Design review of a minibinder against a Bacteroidota mobilization protein

Target, a mobilization protein from Bacteroidota: MKEEKKVRSILVPLRLNEDEKRRLNILYGKTTCNSLSEYMRSVLLKEPVTILYRNQTADEFLAEMILLKNELNAIGKNFNQVVHKLHTLDHVPEIKAWAILNETGKKLFLKKVEEINQRVHQIYELWSQK

Starting binder: SEKIKKIIKLIEEIIEILDELIELLDEMIKEIRESGDDSEIMKKVIESLREKMKRLEKLKERLEKVLEAAEEAQ

Predicted starting complex, target first:
């Protein structure tokens, strides 16, 4: 035995410019609503709207950690390239500058980058646990 | 929860390591300046190190925002 659904038969048109439509879709996308119409109706009638805050925050968090990892690796690669280039310049800088950029300083920098990568990996593993 | 607390701790450790990286680069710059080497090559090395410091500081700022969001979620 099926309950009779109330039919929504009344159309109320709404015109939006491009910016308004984009902003509305962003707001709608943060919710558990199944349609833009459902979202707009809930907001207009002051009905509860469930926000996907937890799920969207988790996705944004993981995206930030991936960007962090990629940027750190790029910085480390660039640093390694600079040190390598200095090793090929036999007519250039005083022993102090060479010591600063020597393999020991590069190795320490890259070791700390790896320590960060390990912690990023641990964060990913924790996020995947049930 | 315990998962979020562990994640917050790991984020805090990453921020500390980022600070250590920034300090390492800053110390390298100071050593070059104190050496008196004023060559164009070493000036370019200093600028490269400063650029890396700026990128690391930006990463630290972004990660601090992630930390704030994680703390609000627990």
């Amino acid at each position: 035995m099926k309950e009779e659904k109330k039919v929504r038969s009344i159309l109320v048109p709404l015109r939006l410019n491009e910016d308004e439509k984009r902003r509305l879709n962003i707001l709608y996308g943060k919710t558990t609503c199944n349609s833009l119409s459902e979202y707009m109706r809930s907001v207009l009638l002051k009905e509860p709207v469930t926000i996907l805050y937890r799920n969207q925050t988790a996705d944004e968090f993981l995206a930030e950690m991936i960007l962090l990892k990629n940027e750190l690796n790029a910085i480390g690669k660039n640093f390694n390239q600079v040190v390598h280039k200095l090793h090929t310049l036999d007519h250039v800088p005083e022993i102090k500058a060479w010591a600063i950029l020597n393999e020991t300083g590069k190795k320490l920098f890259l070791k700390k980058v790896e320590e960060i990568n390990q912690r990023v990996h641990q964060i990913y593993e924790l996020w995947s646990q049930k | 929860s315990e998962k979020i607390k562990k994640i917050i701790k790991l984020i805090e450790e990453i921020i500390e390591i980022l600070d250590e990286l920034i300090e390492l680069l800053d110390e390298m710059i100071k050593e070059i300046r104190e050496s008196g080497d004023d060559s164009e090559i070493m000036k370019k090395v200093i600028e490269s190190l400063r650029e890396k410091m700026k990128r690391l500081e930006k990463l630290k700022e972004r990660l601090e925002k992630v930390l704030e969001a994680a703390e609000e979620a627990q």

All structures and binding effects described here were computed, and none was measured.

1. I to K at position 14 and V to N at position 66 on the binder: predicted binding fell sharply against the starting design. No reliable pose emerged. I14, in the first helix, had packed against target I116 and R119, and V66, in the second, against target F61 and E64. Polar replacements probably suited these largely hydrophobic contacts poorly.

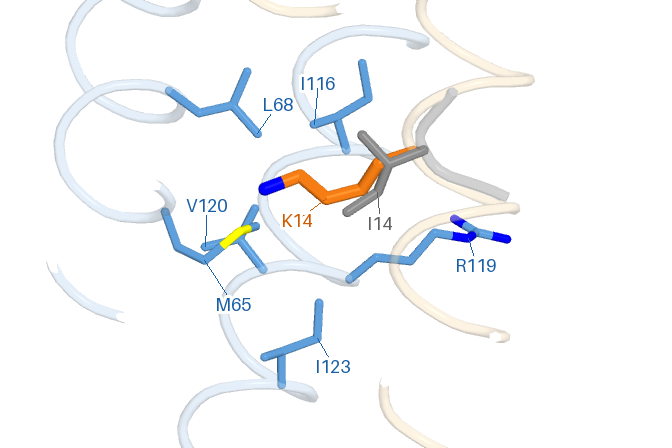
I to K at position 14, overlaid on the earlier pose near target I116 and R119, with the old side chain gray, the new one orange and target residues blue. In every panel, a dashed line is a polar contact in that particular model; only those that persist from model to model count as bonds in the text.

2. Checked in silico, I to H at position 14 with R to V at position 55 looked like a major downgrade. Again the binder could not be placed confidently. Histidine added polarity beside target I116, while valine could not retain the salt bridge from second-helix R55 to target E71. Either might have been responsible.

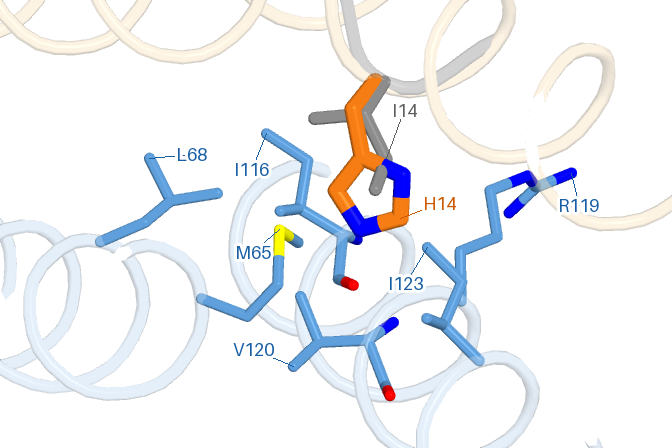
I to H at position 14, overlaid on the earlier pose near target I116 and R119.

3. Following I to P at position 17 and I to L at position 32, predicted binding was greatly reduced. I17 had lain against target K112, E115, I116 and R119; proline kept only I116 and may have distorted the first helix. Binder L32 newly reached target W98, evidently without compensating.

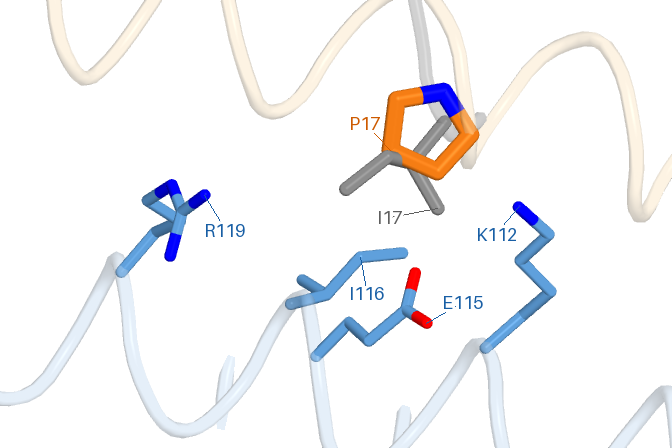
I to P at position 17, with target K112, E115, I116 and R119.

4. Bearing S to T at position 35 and K to I at position 52, the binder was predicted to bind about as strongly as before. Neither residue at 35 touched the target consistently. In the second helix, I52 still met target N78 and F79 but lost lysine's contact with I75 and hydrogen bond to N78, suggesting that bond was dispensable.

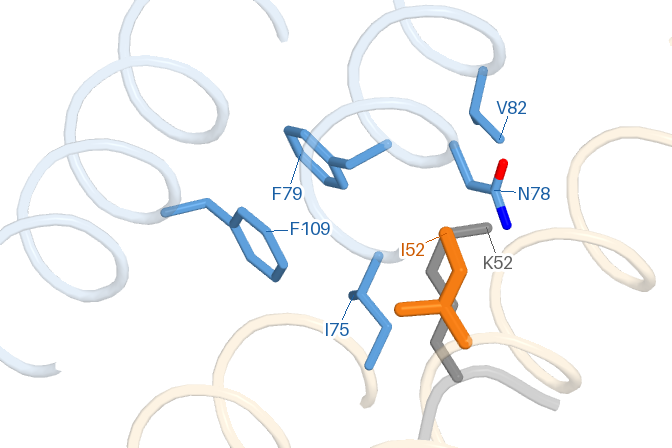
K to I at position 52, with target I75, N78 and F79.

5. L to M at position 21 and K to L at position 52 on the binder: predicted binding rose. Flexible M21, in the first helix, kept target F109 and K112 and additionally reached L72. Binder L52 gave up the hydrogen bond but stayed against target I75, N78 and F79. Either could have improved the hydrophobic fit, and both entered the working design.

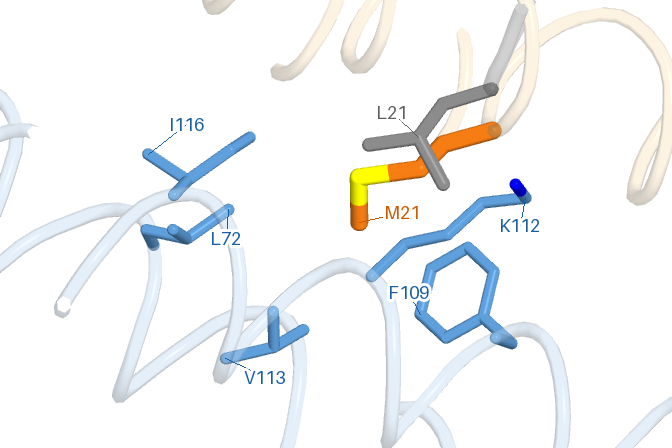
L to M at position 21, with target L72, F109 and K112.

6. In silico, I to V at position 17 with L to D at position 56 looked much weaker than the working design. The shorter valine lost target E115 and R119. In the second helix, D56 only grazed target I75 and F109, where leucine had packed; a charge was probably costly on that nonpolar surface.

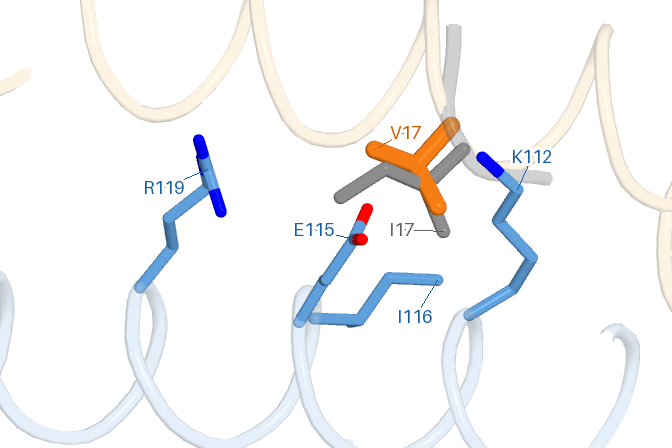
I to V at position 17, with target K112, E115, I116 and R119.

7. After M to D at position 21 and R to K at position 55, modelled binding dropped steeply. Binder D21 lost target L72 and put a carboxylate beside F109. Binder K55 kept target I75 but, despite its positive charge, lost the salt bridge to E71. Both losses plausibly mattered.

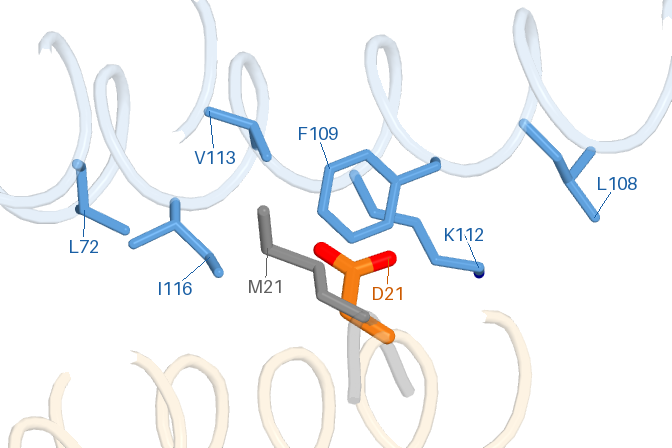
M to D at position 21, with target L72, F109 and K112.

8. With V to A at position 45 and L to F at position 59, both in the second helix, the binder was predicted to bind less strongly. A45 kept target L86 but lost V82. Binder F59 added target L72 to its contacts with L68 and E71, while binder M21 lost L72, suggesting the ring displaced a neighbor.

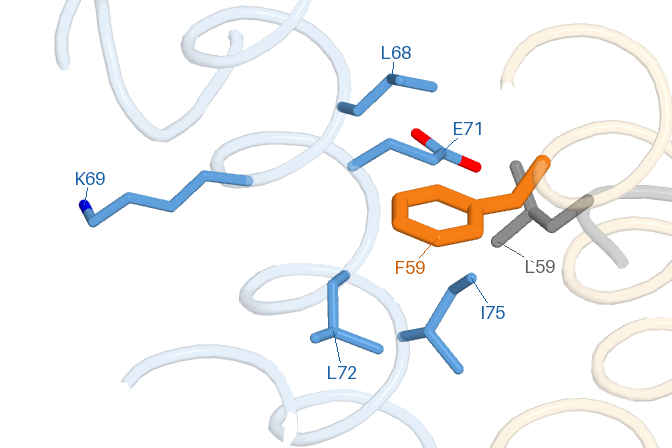
L to F at position 59, with target L68, E71 and L72.

9. L to I at position 24 and D to N at position 37 on the binder: computed binding went up. First-helix I24 added target G105 to leucine's contacts with L108 and F109. In the loop, D37 had only brushed target I95, whereas N37 rested against E94, perhaps helped by losing its negative charge. Binder M28, I41 and M42 also gained target K106, I95 and W98, respectively. Both substitutions were carried forward, their separate contributions unresolved.

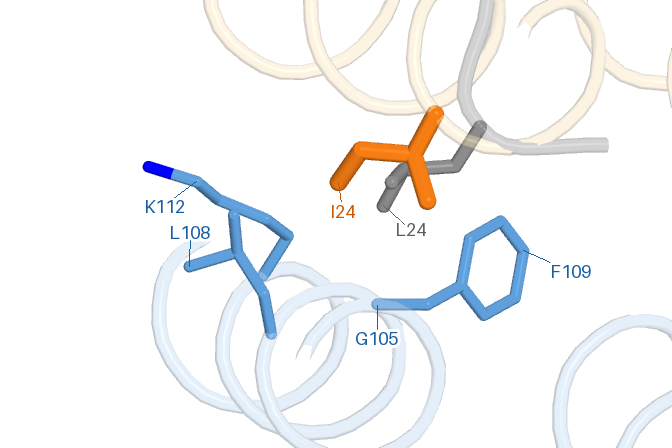
L to I at position 24, with target G105, L108 and F109.

10. Checked computationally, K to R at position 3 with V to I at position 45 looked like a wash. Near the binder's N-terminus, R3 kept target L126 but lost the hydrogen bond to the Q129 backbone. Binder I45 met target L86 as valine had. The working design stayed unchanged.

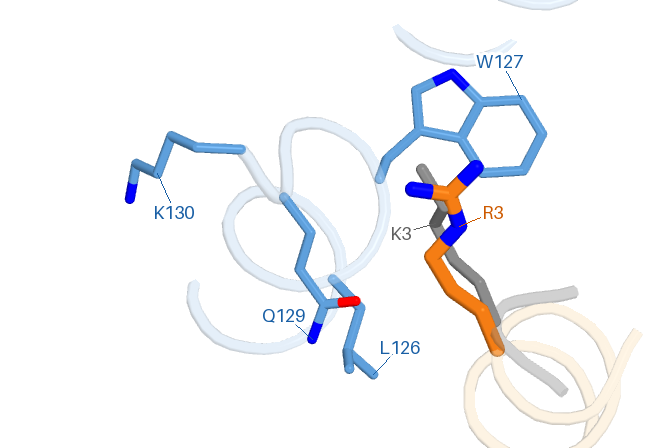
K to R at position 3, with target L126 and Q129.

11. Following M to F at position 28 and K to E at position 44, predicted binding was essentially unaltered. First-helix F28 kept target F79, W98, N102 and G105 but lost K106. Binder E44 formed a salt bridge with target K85, where lysine had made no stable contact. Packing losses at binder I24, I41 and M42 may have offset it.

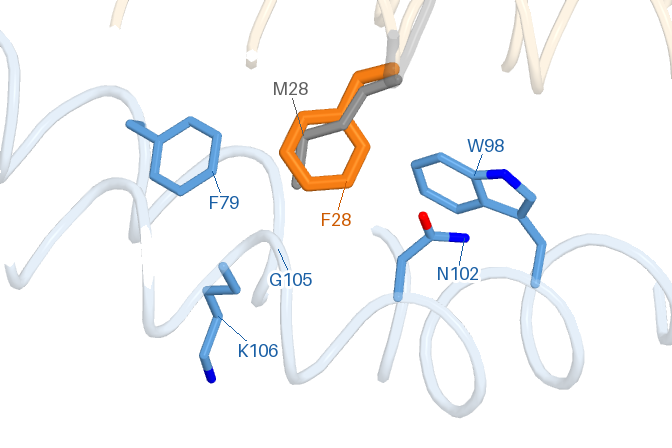
M to F at position 28, with target F79, W98, N102, G105 and K106.

12. Bearing I to K at position 32 and R to Q at position 62, the binder was expected to bind far less strongly. The pose moved, and neither new residue engaged the target steadily. Packing between binder I32 and target W98 disappeared, as did the salt bridge from binder R62 to target E64, possibly loosening both ends of the interface.

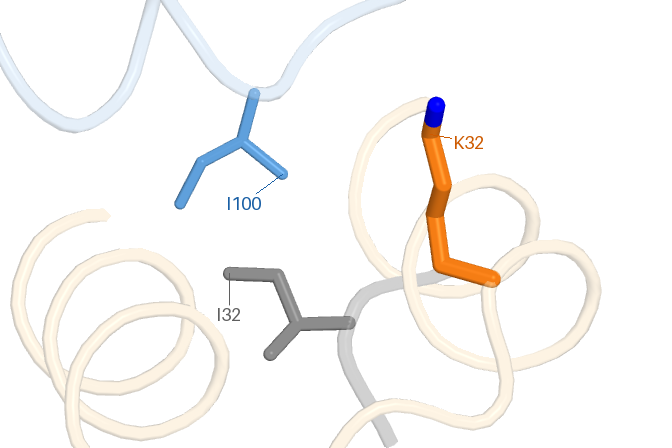
I to K at position 32 near target I100, with the old binder overlaid on the new pose.

13. E to R at position 13 and I to V at position 41 on the binder: predicted binding stayed roughly flat. R13 traded a salt bridge with target R119 for packing against it, despite their like charges, so the bridge appeared nonessential. Early in the second helix, V41 preserved isoleucine's contacts with target L89 and I95.

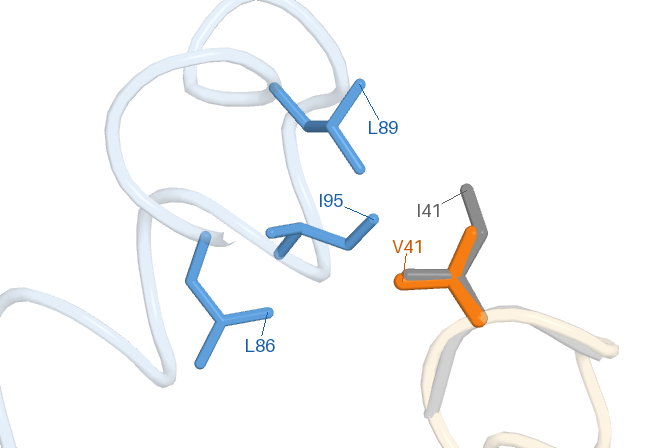
I to V at position 41, with target L89 and I95.

14. In silico, M to F at position 21 with L to A at position 56 came out as a severe downgrade. This candidate had no dependable pose. The rigid ring may have fitted poorly among target L72, F109 and K112, while alanine probably left a gap against target I75 and F109.

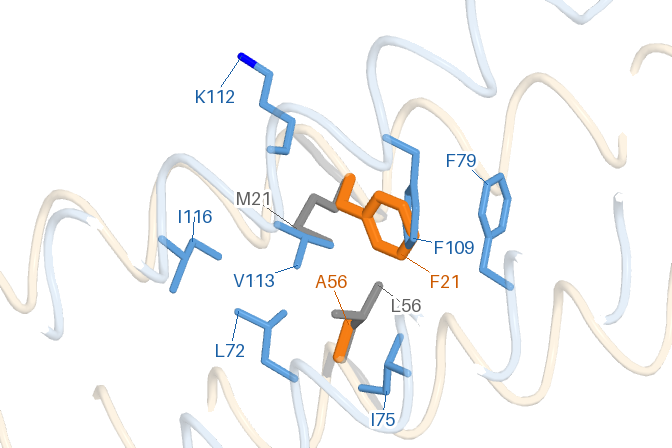
M to F at position 21 and L to A at position 56, overlaid on the earlier pose near target L72, I75 and F109.

15. After L to F at position 10 and I to V at position 41, modelled binding was little changed. First-helix F10 kept target R119, Q122 and I123 and added L126, while binder L63 lost target L68. Binder V41 again retained its partners. There seemed to be room for a ring at 10, without net benefit.

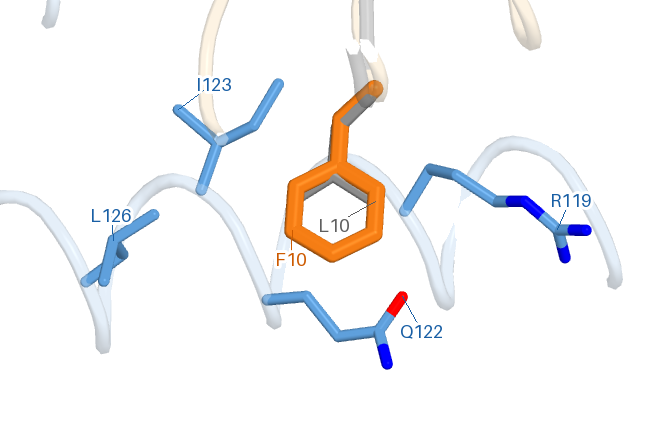
L to F at position 10, with target R119, Q122, I123 and L126.

16. With I to L at position 14 and M to I at position 28, the binder was predicted to bind much less strongly. L14 exchanged target L68 for V120, and I28 lost target G105 and K106. Both remained hydrophobic, so shape probably mattered, although these modest contact changes did not fully explain so large a drop.

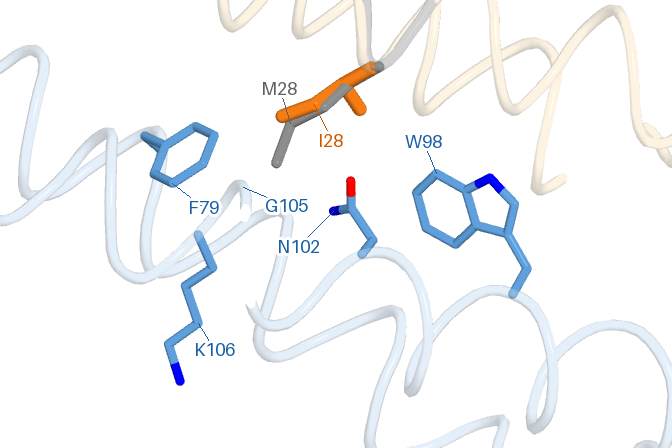
M to I at position 28, with target F79, W98, N102, G105 and K106.

17. I to F at position 32 and N to H at position 37 on the binder: computed binding fell markedly. F32 still met target W98, while H37 contacted target I95 instead of E94. The pose shifted, separating binder M21, I24 and M28 from target L72, F109 and W98, respectively. Added bulk around the loop may have forced the movement.

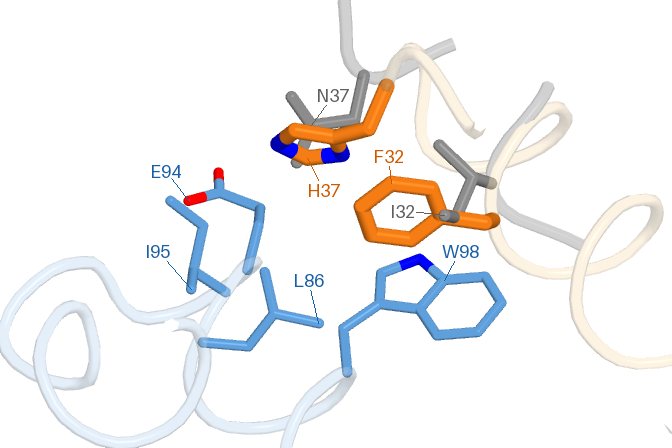
I to F at position 32 and N to H at position 37, with target E94, I95 and W98.

18. Checked in silico, K to P at position 6 with I to R at position 24 looked far weaker. P6 kept target L126 but may have strained the first helix. R24 abandoned target L108 and F109 and merely skimmed N102 and G105, consistent with a long, charged side chain fitting poorly there.

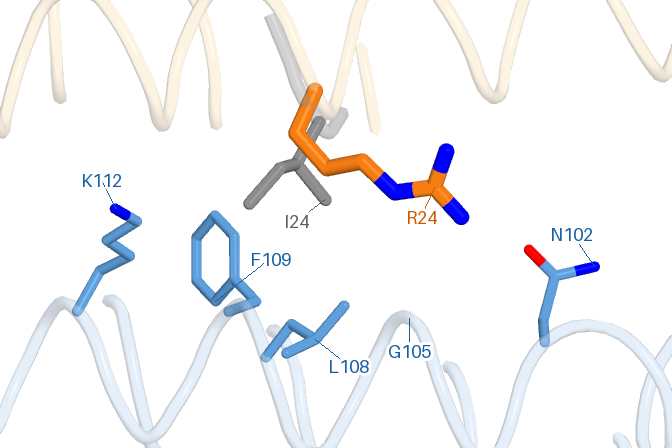
I to R at position 24, with target N102, G105, L108 and F109.

19. Following I to V at position 41 and L to K at position 56, predicted binding was heavily reduced. V41 kept target L89 and I95, whereas K56 lost target F109 and scarcely reached I75. Because V41 had appeared in two neutral candidates, the lysine was the likelier cause.

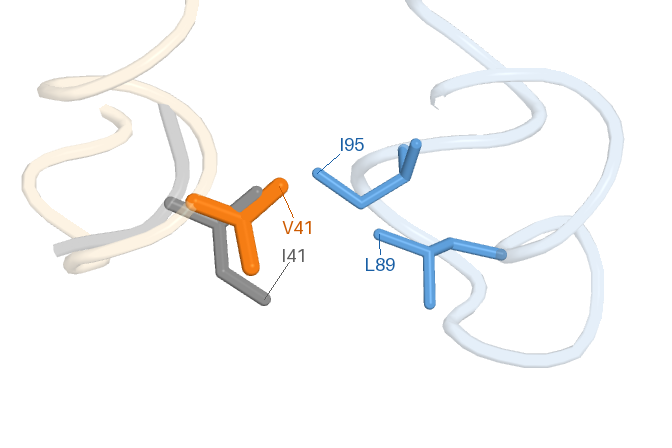
I to V at position 41, with target L89 and I95.

The best design was candidate 9, which had a confidently modelled interface and was predicted to bind far better than the start. It carried L to M at position 21, L to I at position 24, D to N at position 37 and K to L at position 52.

Final binder: SEKIKKIIKLIEEIIEILDEMIEILDEMIKEIRESGNDSEIMKKVIESLRELMKRLEKLKERLEKVLEAAEEAQ

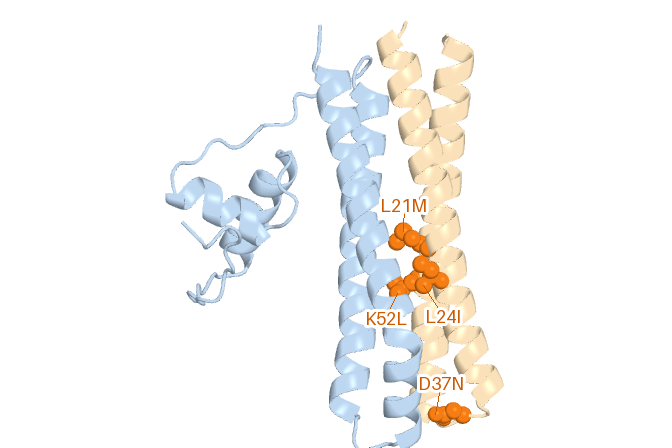
The final complex, with the target pale blue, the binder pale orange and side chains differing from the start as orange spheres.

Although substitutions were always paired, the predictions favored a closely fitted hydrophobic core: binder I14 and I17 against target I116, M21 reaching L72, I24 against L108 and F109, and L56 against I75 and F109. Binder L52 suited target I75 and F79, while M28 and I32 covered target W98. Around this core, they favored neutral N37 beside target E94 and keeping R55 and R62 paired with target E71 and E64. Binder positions 3, 10, 13, 35, 41 and 44 appeared more forgiving.

The predictions disfavored charges at binder positions 14, 21, 24, 32 and 56, prolines in the first helix, and shortening at 17 or 56. Extra bulk was no general remedy: phenylalanine was tolerated at 10 and 28, but accompanied predicted losses at 21, 32 and 59.